A leucine on one strand of a DUF1902 domain-containing protein from Streptomyces forms a hydrophobic foothold beside a helix rich in charged side chains. This protein is our target, and the binder is a 119-residue nanobody. All structures here are predictions, and every change in binding is a computer model's assessment of them, not a measurement.

Target sequence: MATTTYWTWIVECDEPGTGRRIASEGEVLAPLDATEQEIRQRLFPDLTAELQRRYGAGFQVEDLAPSCRFDRK

Starting nanobody: QVQLVESGGGLVQAGGSLRLSCTASGRTFSIFQMAWFRQAPGKEREFLATVYWSSGYTYYMDSVKGRFTISRDKGKNTVYLQMDSLKPEDTAVYYCTAIDRSEPNGRYWGQGTQVTVSS

A model of the two together, with the target as the first chain:
Amino acid sequence: MATTTYWTWIVECDEPGTGRRIASEGEVLAPLDATEQEIRQRLFPDLTAELQRRYGAGFQVEDLAPSCRFDRK
Amino acid sequence: QVQLVESGGGLVQAGGSLRLSCTASGRTFSIFQMAWFRQAPGKEREFLATVYWSSGYTYYMDSVKGRFTISRDKGKNTVYLQMDSLKPEDTAVYYCTAIDRSEPNGRYWGQGTQVTVSS
Repeated sequence: MATTTYWTWIVECDEPGTGRRIASEGEVLAPLDATEQEIRQRLFPDLTAELQRRYGAGFQVEDLAPSCRFDRK
Repeated sequence: QVQLVESGGGLVQAGGSLRLSCTASGRTFSIFQMAWFRQAPGKEREFLATVYWSSGYTYYMDSVKGRFTISRDKGKNTVYLQMDSLKPEDTAVYYCTAIDRSEPNGRYWGQGTQVTVSS
């Protein structure tokens, strides 16, 4: 089995109210055998909190139908 | 900037238990995720368990599943590792790590705490 546990991610969505395209990217620790769906479910609540801090309390990533890409490092 | 301080390591007999703690401090920044790793002498650092900070979801590597429990107290910025049924093979320096939400992401490591399990 591979020993890496870091995943890189990029999430793109439209800002509510303006429609402006925004992107956020970062890293997350997940098992090598995690599925992208599992990572999404765990990532999105924390990402929502960050984007609410940046763009306003009504921001909810799941409601914006985001596009996502996940890569193992 | 975040500093991580582990505590709770020590010497314990096989079959015993220890609880490790790791407290984050420093400038106010949202922790995204915390995790525990360990490194035995002559070996690569091994991922053990993680907790996702907002959701509380946890994941464990098979080597520790059922024996170790990760948990967190968001109010204290602290993550714990409860280690039960300890084996001599668990002897290692245990490291706490955190990933924050900054861009670029901050990745932070504690200094480590020694756990020694005797036969």

Residues are numbered sequentially along each chain, not by an antibody scheme. At the start, the nanobody's Q33, F37, Y52 and I99 gather around that leucine, target L29, while its F32, S54 and R101 meet target D46 on the helix. Each mutant is compared with the reference, the best design so far. Mutations always name nanobody residues.

We begin with Q33P in CDR1, where the glutamine packs against target L29 and hydrogen-bonds to its backbone. The mutant ranks worse. It yields no reliable binding pose, so its contacts cannot be read, but proline has no side-chain group that could make this bond.

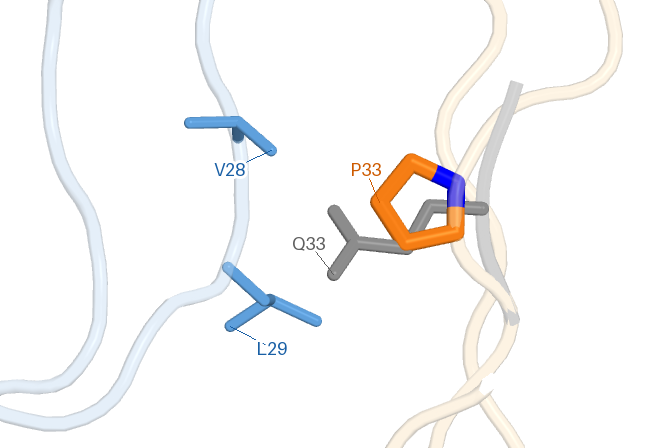
Q33P laid onto the reference pose near target V28 and L29, with the old side chain gray, the new one orange and target residues blue. Here and below, any dashes link polar atoms that lie close in one sampled model; only those that persist from model to model count as bonds in the text.

T97L alters a CDR3 threonine that only grazes target L29. The mutation is predicted to be beneficial, and this mutant becomes the reference. Leucine reaches target Y6, probably because it is longer and more hydrophobic. Other contacts shift too, with nanobody F47 settling against target L29 as I99 leaves it, so the gain may not be purely local.

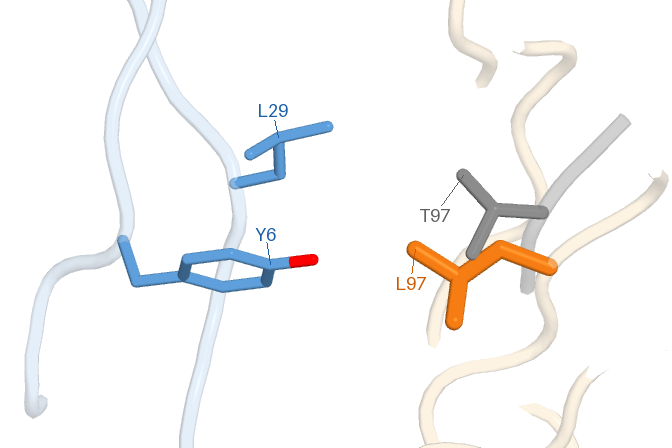
T97L with target Y6 and L29.

R107G removes a CDR3 side chain that lies against target Y6 and forms a salt bridge with E27, though near the like-charged K73. The modelled interface deteriorates. Residue 107 no longer holds any steady contact, and nanobody L97 loses Y6. Arginine's packing and charge pairing apparently outweigh any repulsion from the lysine.

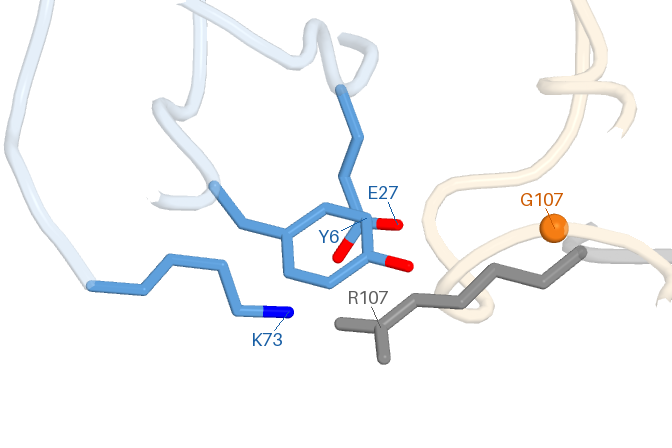
R107G with target Y6, E27 and K73.

Next is A35M, at a CDR1 alanine on the fringe of target L29. It is expected to reduce affinity. Methionine does pack on L29, but nanobody L97 comes away from target Y6, suggesting that the added bulk disturbs its neighbours.

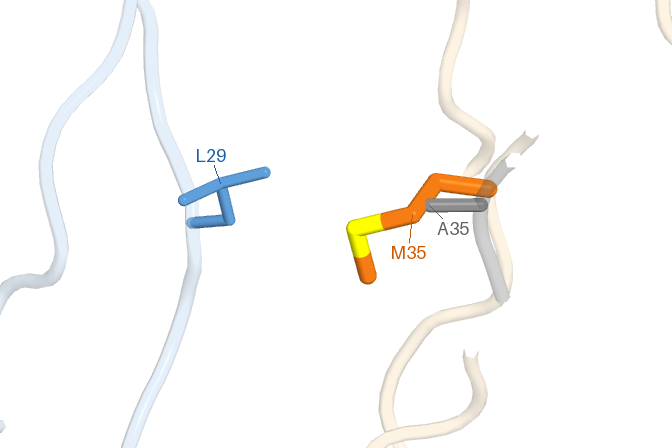
A35M with target L29.

R107L returns to the arginine that contacts target Y6 and pairs with E27. This mutant ranks worse. Leucine keeps the Y6 packing but cannot form the salt bridge, and several CDR2 contacts with the helix also lapse. Together with the glycine result, this suggests that the charge pair matters.

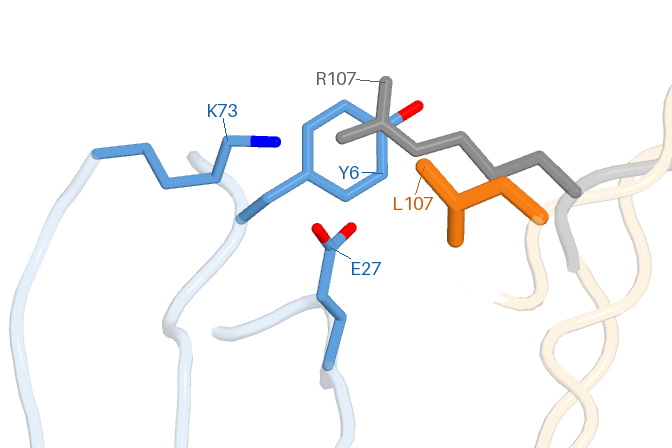
R107L with target Y6, E27 and K73.

In N105F, the outgoing CDR3 asparagine rests on target G26 and hydrogen-bonds to its backbone. The change is predicted to be neutral, so the reference stays. Phenylalanine spreads over target T8, E25, G26 and E27. Covering this largely polar surface may just repay the lost hydrogen bond.

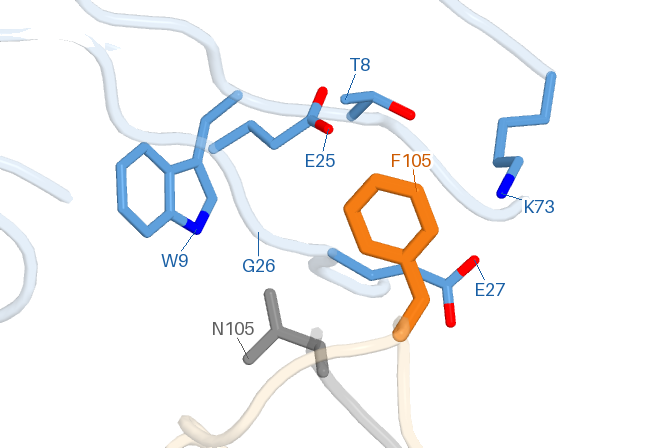
N105F with target T8, W9, E25, G26, E27 and K73.

Q33I revisits the glutamine that packs on target L29 and bonds to its backbone. The mutant ranks far worse, and the model cannot place it with confidence. Isoleucine might seem a natural partner for leucine, but like proline it lacks the amide. Both results point to that hydrogen bond as a likely anchor.

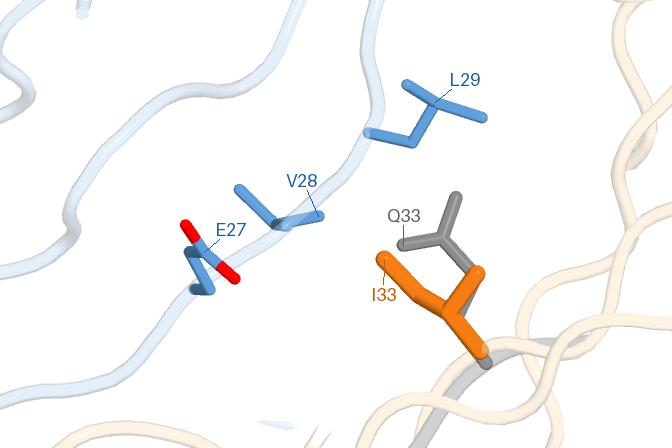
Q33I laid onto the reference pose, with target E27, V28 and L29.

R101W replaces a CDR3 arginine that began with salt bridges to target D46 and E50 but now only packs on E50. The modelled interface improves, giving a new reference that carries both T97L and R101W. Tryptophan contacts target W9, G26, L43, D46, L47 and E50, hydrogen-bonds to the backbone of E27, and uses its own backbone to bond with target R54. The indole probably suits this spot because it can fill a partly hydrophobic space between strands and helix while still donating a hydrogen bond.

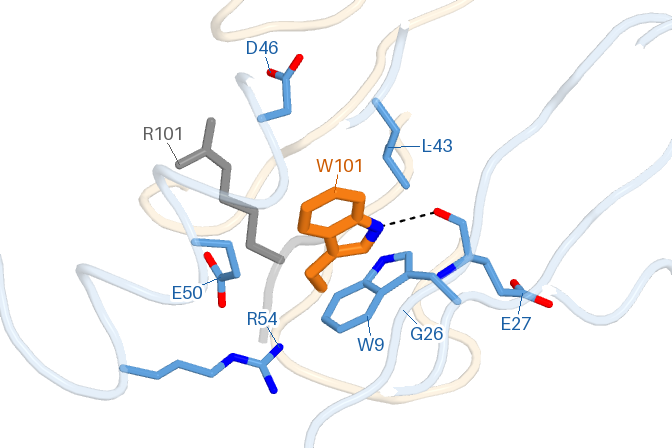
R101W with target W9, G26, E27, L43, D46, E50 and R54.

Nearby, P104N changes a proline that now packs on target E25. It is predicted to be strongly deleterious. Asparagine finds no stable partner, and nanobody W101 loses both its G26 contact and its bond to the E27 backbone. The rigid proline may help hold CDR3 in shape.

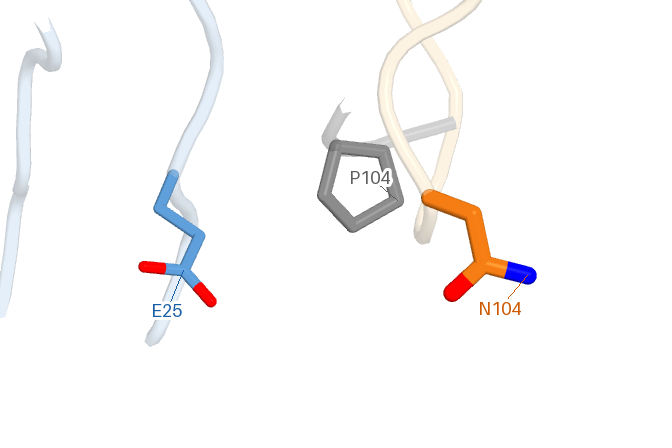
P104N with target E25.

I99F enlarges a CDR3 side chain that sits against target Y6, E27 and L29. The modelled interface deteriorates sharply. Phenylalanine touches the same three residues, while nanobody S55 loses its hold on target P45 and D46. The ring may shift how the nanobody sits, although the local contacts do not explain so large a drop.

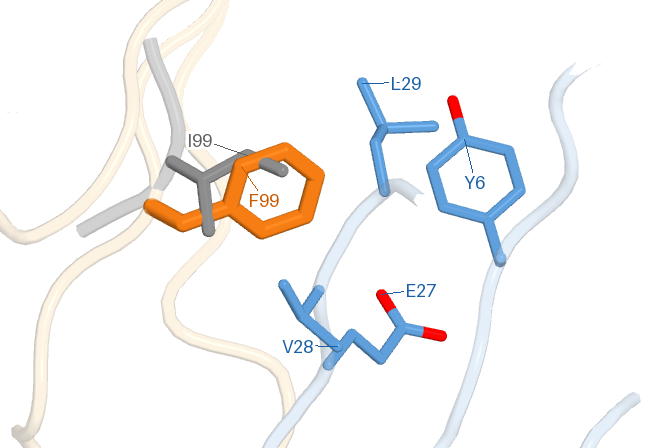
I99F with target Y6, E27, V28 and L29.

F29I concerns a CDR1 phenylalanine that packs on target R53. The mutation is expected to reduce affinity greatly. Isoleucine keeps no consistent contact with the target. An aromatic face can stack against arginine's flat, charged group, and hydrophobicity alone seems a poor substitute.

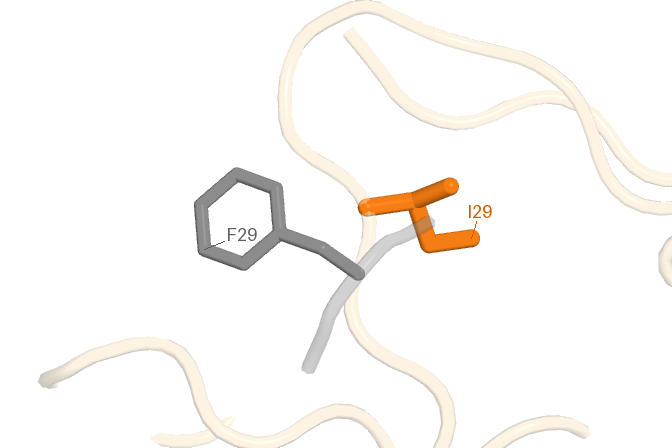
F29I, with the old binder laid onto the new pose and no target residue close enough to draw.

In CDR2, S54K replaces a serine that packs on target D46 and bonds to it through both side chain and backbone. The mutant ranks about the same and is not kept. Lysine retains the backbone bond and packs on D46 and A49, but forms no salt bridge. Its extra reach may merely offset the lost side-chain bonds from nanobody S54 and S55 to D46.

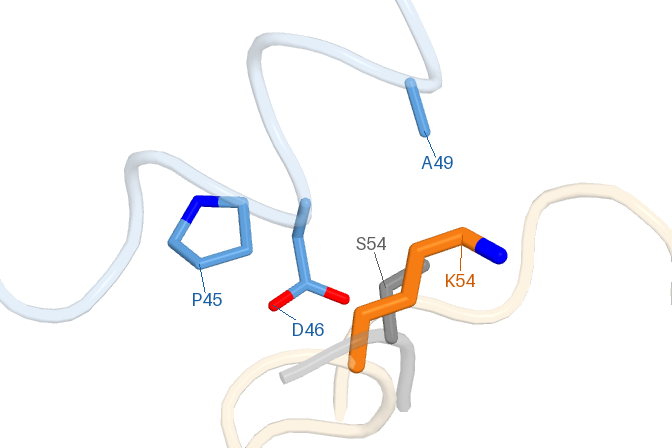
S54K with target P45, D46 and A49.

Y57N shortens a CDR2 tyrosine that both packs on and hydrogen-bonds to target R42. The predicted effect is strongly deleterious. Asparagine scarcely reaches R42, so although it is polar, it probably cannot replace the ring's length and surface.

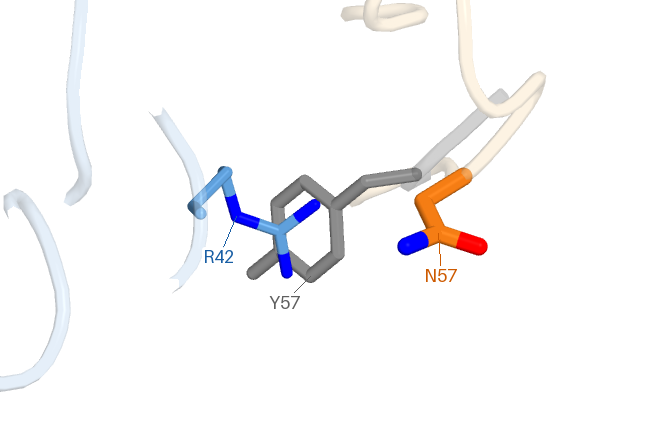
Y57N with target R42.

F29D puts an acid in place of the phenylalanine resting on target R53. The mutant ranks far worse. Despite the opposite charges, aspartate makes no lasting contact. As with isoleucine, the missing ring is a plausible cause, whether it serves to stack on R53 or to support the CDR1 loop.

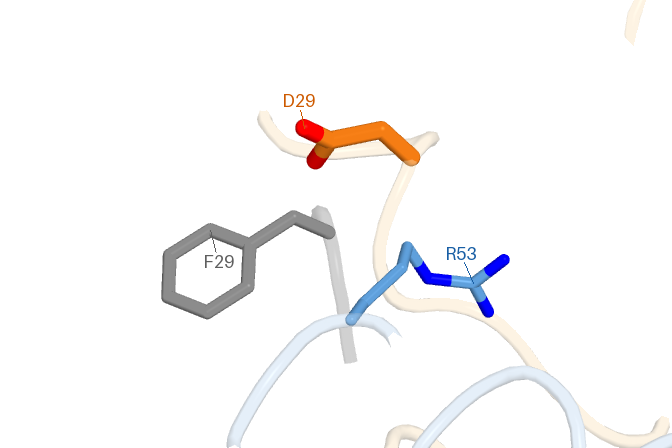
F29D with target R53.

F32W enlarges the CDR1 ring that packs on target V28, L43 and D46. Affinity is expected to fall. Tryptophan lies on D46, A49 and E50 and hydrogen-bonds to E50, but gives up V28 and L43. It seems too large for the hydrophobic spot that phenylalanine occupies.

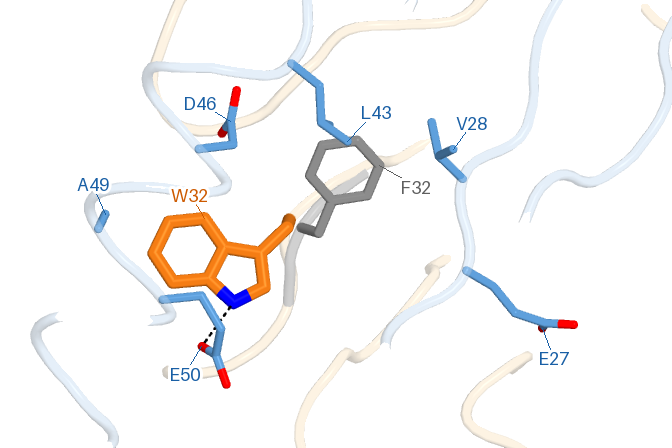
F32W with target E27, V28, L43, D46, A49 and E50.

S54Y returns to the serine that touches and bonds with target D46. This mutation is expected to enhance affinity, and it joins T97L and R101W in the reference. Tyrosine preserves the backbone bond while packing across target P45, D46 and A49, and nanobody Y52 gains contact with D46. A broad ring probably covers this face of the helix better than serine or the flexible lysine.

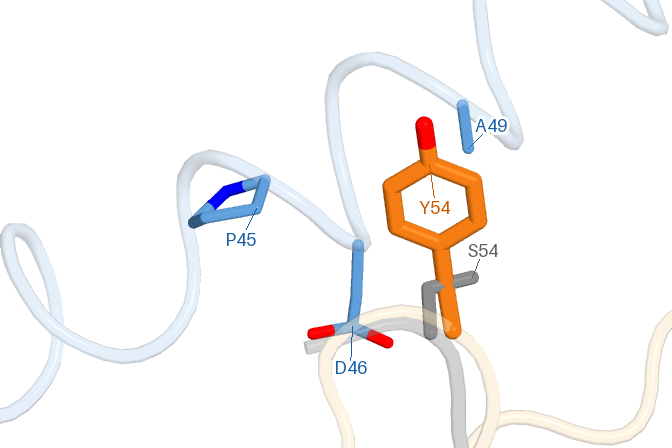
S54Y with target P45, D46 and A49.

P104S exchanges the proline beside target E25 for a small polar residue. The modelled interface deteriorates. Serine, like asparagine, holds no steady contact, consistent with a need for proline's packing or its stiffness.

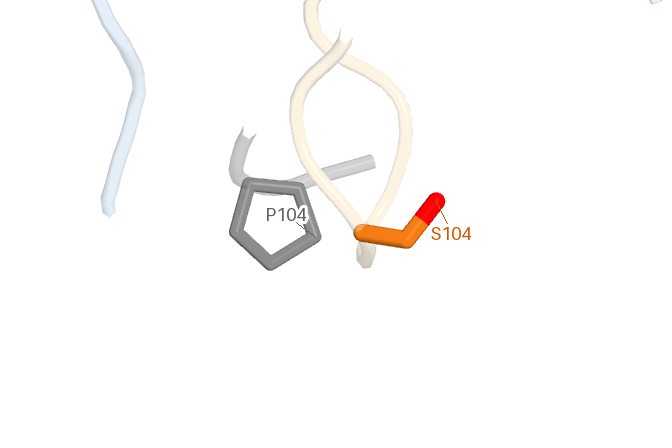
P104S, with the old binder laid onto the new pose and no target residue near enough to show.

F32Q makes a polar substitution at the ring contacting target V28, L43 and D46. It is predicted to be deleterious. Glutamine only brushes D46 and E50, and although nanobody Y52 and I99 pick up V28, they evidently do not compensate. Both replacements at position 32 abandon V28 and L43, which likely explains their cost.

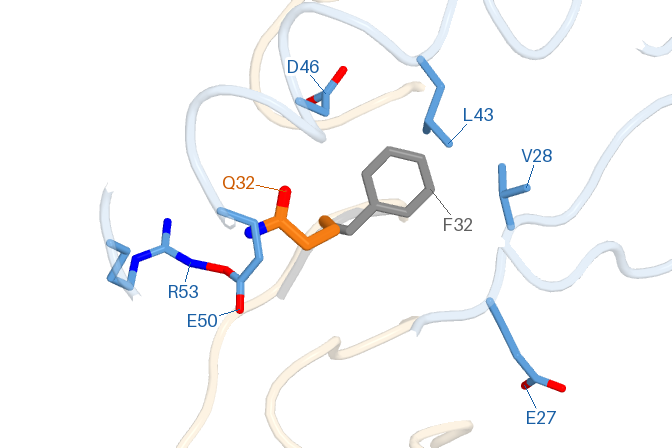
F32Q with target E27, V28, L43, D46, E50 and R53.

Y57N is now tested with S54Y present, where Y57 packs on target R42 without the earlier hydrogen bond. The mutant ranks far worse. Asparagine makes only glancing contact with target R42 and P45. Since the penalty recurs without a hydrogen bond to lose, the ring's packing is probably what counts.

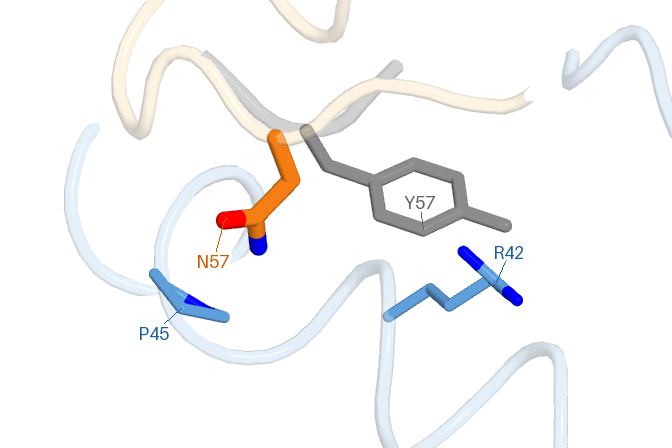
Y57N with target R42 and P45.

The best design overall carries S54Y, T97L and R101W. It ranks far better than the starting nanobody, and its interface is predicted with confidence. L97 has no steady target contact in this model, so its role may be indirect.

Final nanobody: QVQLVESGGGLVQAGGSLRLSCTASGRTFSIFQMAWFRQAPGKEREFLATVYWYSGYTYYMDSVKGRFTISRDKGKNTVYLQMDSLKPEDTAVYYCLAIDWSEPNGRYWGQGTQVTVSS

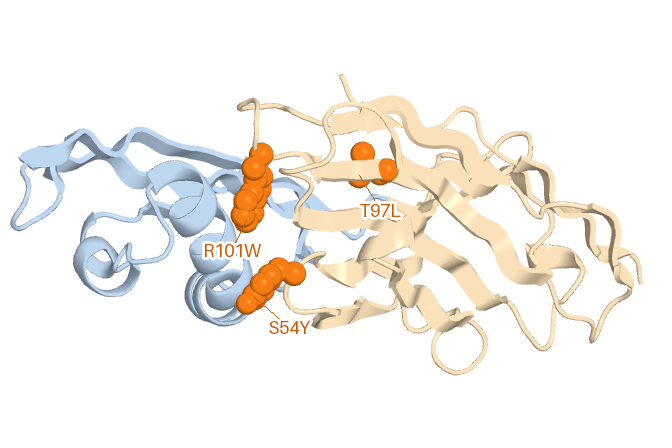
The whole final complex, with the target pale blue, the nanobody pale orange and side chains that differ from the start as orange spheres.

For this target, the predictions favor aromatic side chains along the helix. Tryptophan at nanobody position 101 bridges to the strands, contacting target W9, L43 and L47. Tyrosine at 54 covers target P45, D46 and A49, and phenylalanine at 32 fits against target V28 and L43. The target's arginines also pair with rings, R42 with nanobody Y57 and R53 with nanobody F29.

On the strands, the predictions favor glutamine at nanobody position 33 for the backbone of target L29, arginine at 107 for target E27, and proline at 104 beside target E25. Leucine is preferred to threonine at 97, and 105 accepts asparagine or phenylalanine. They argue against extra bulk at 32, 35 and 99, against removing the rings at 29, 32 and 57, and against assuming that an opposite charge will find its partner simply by being close.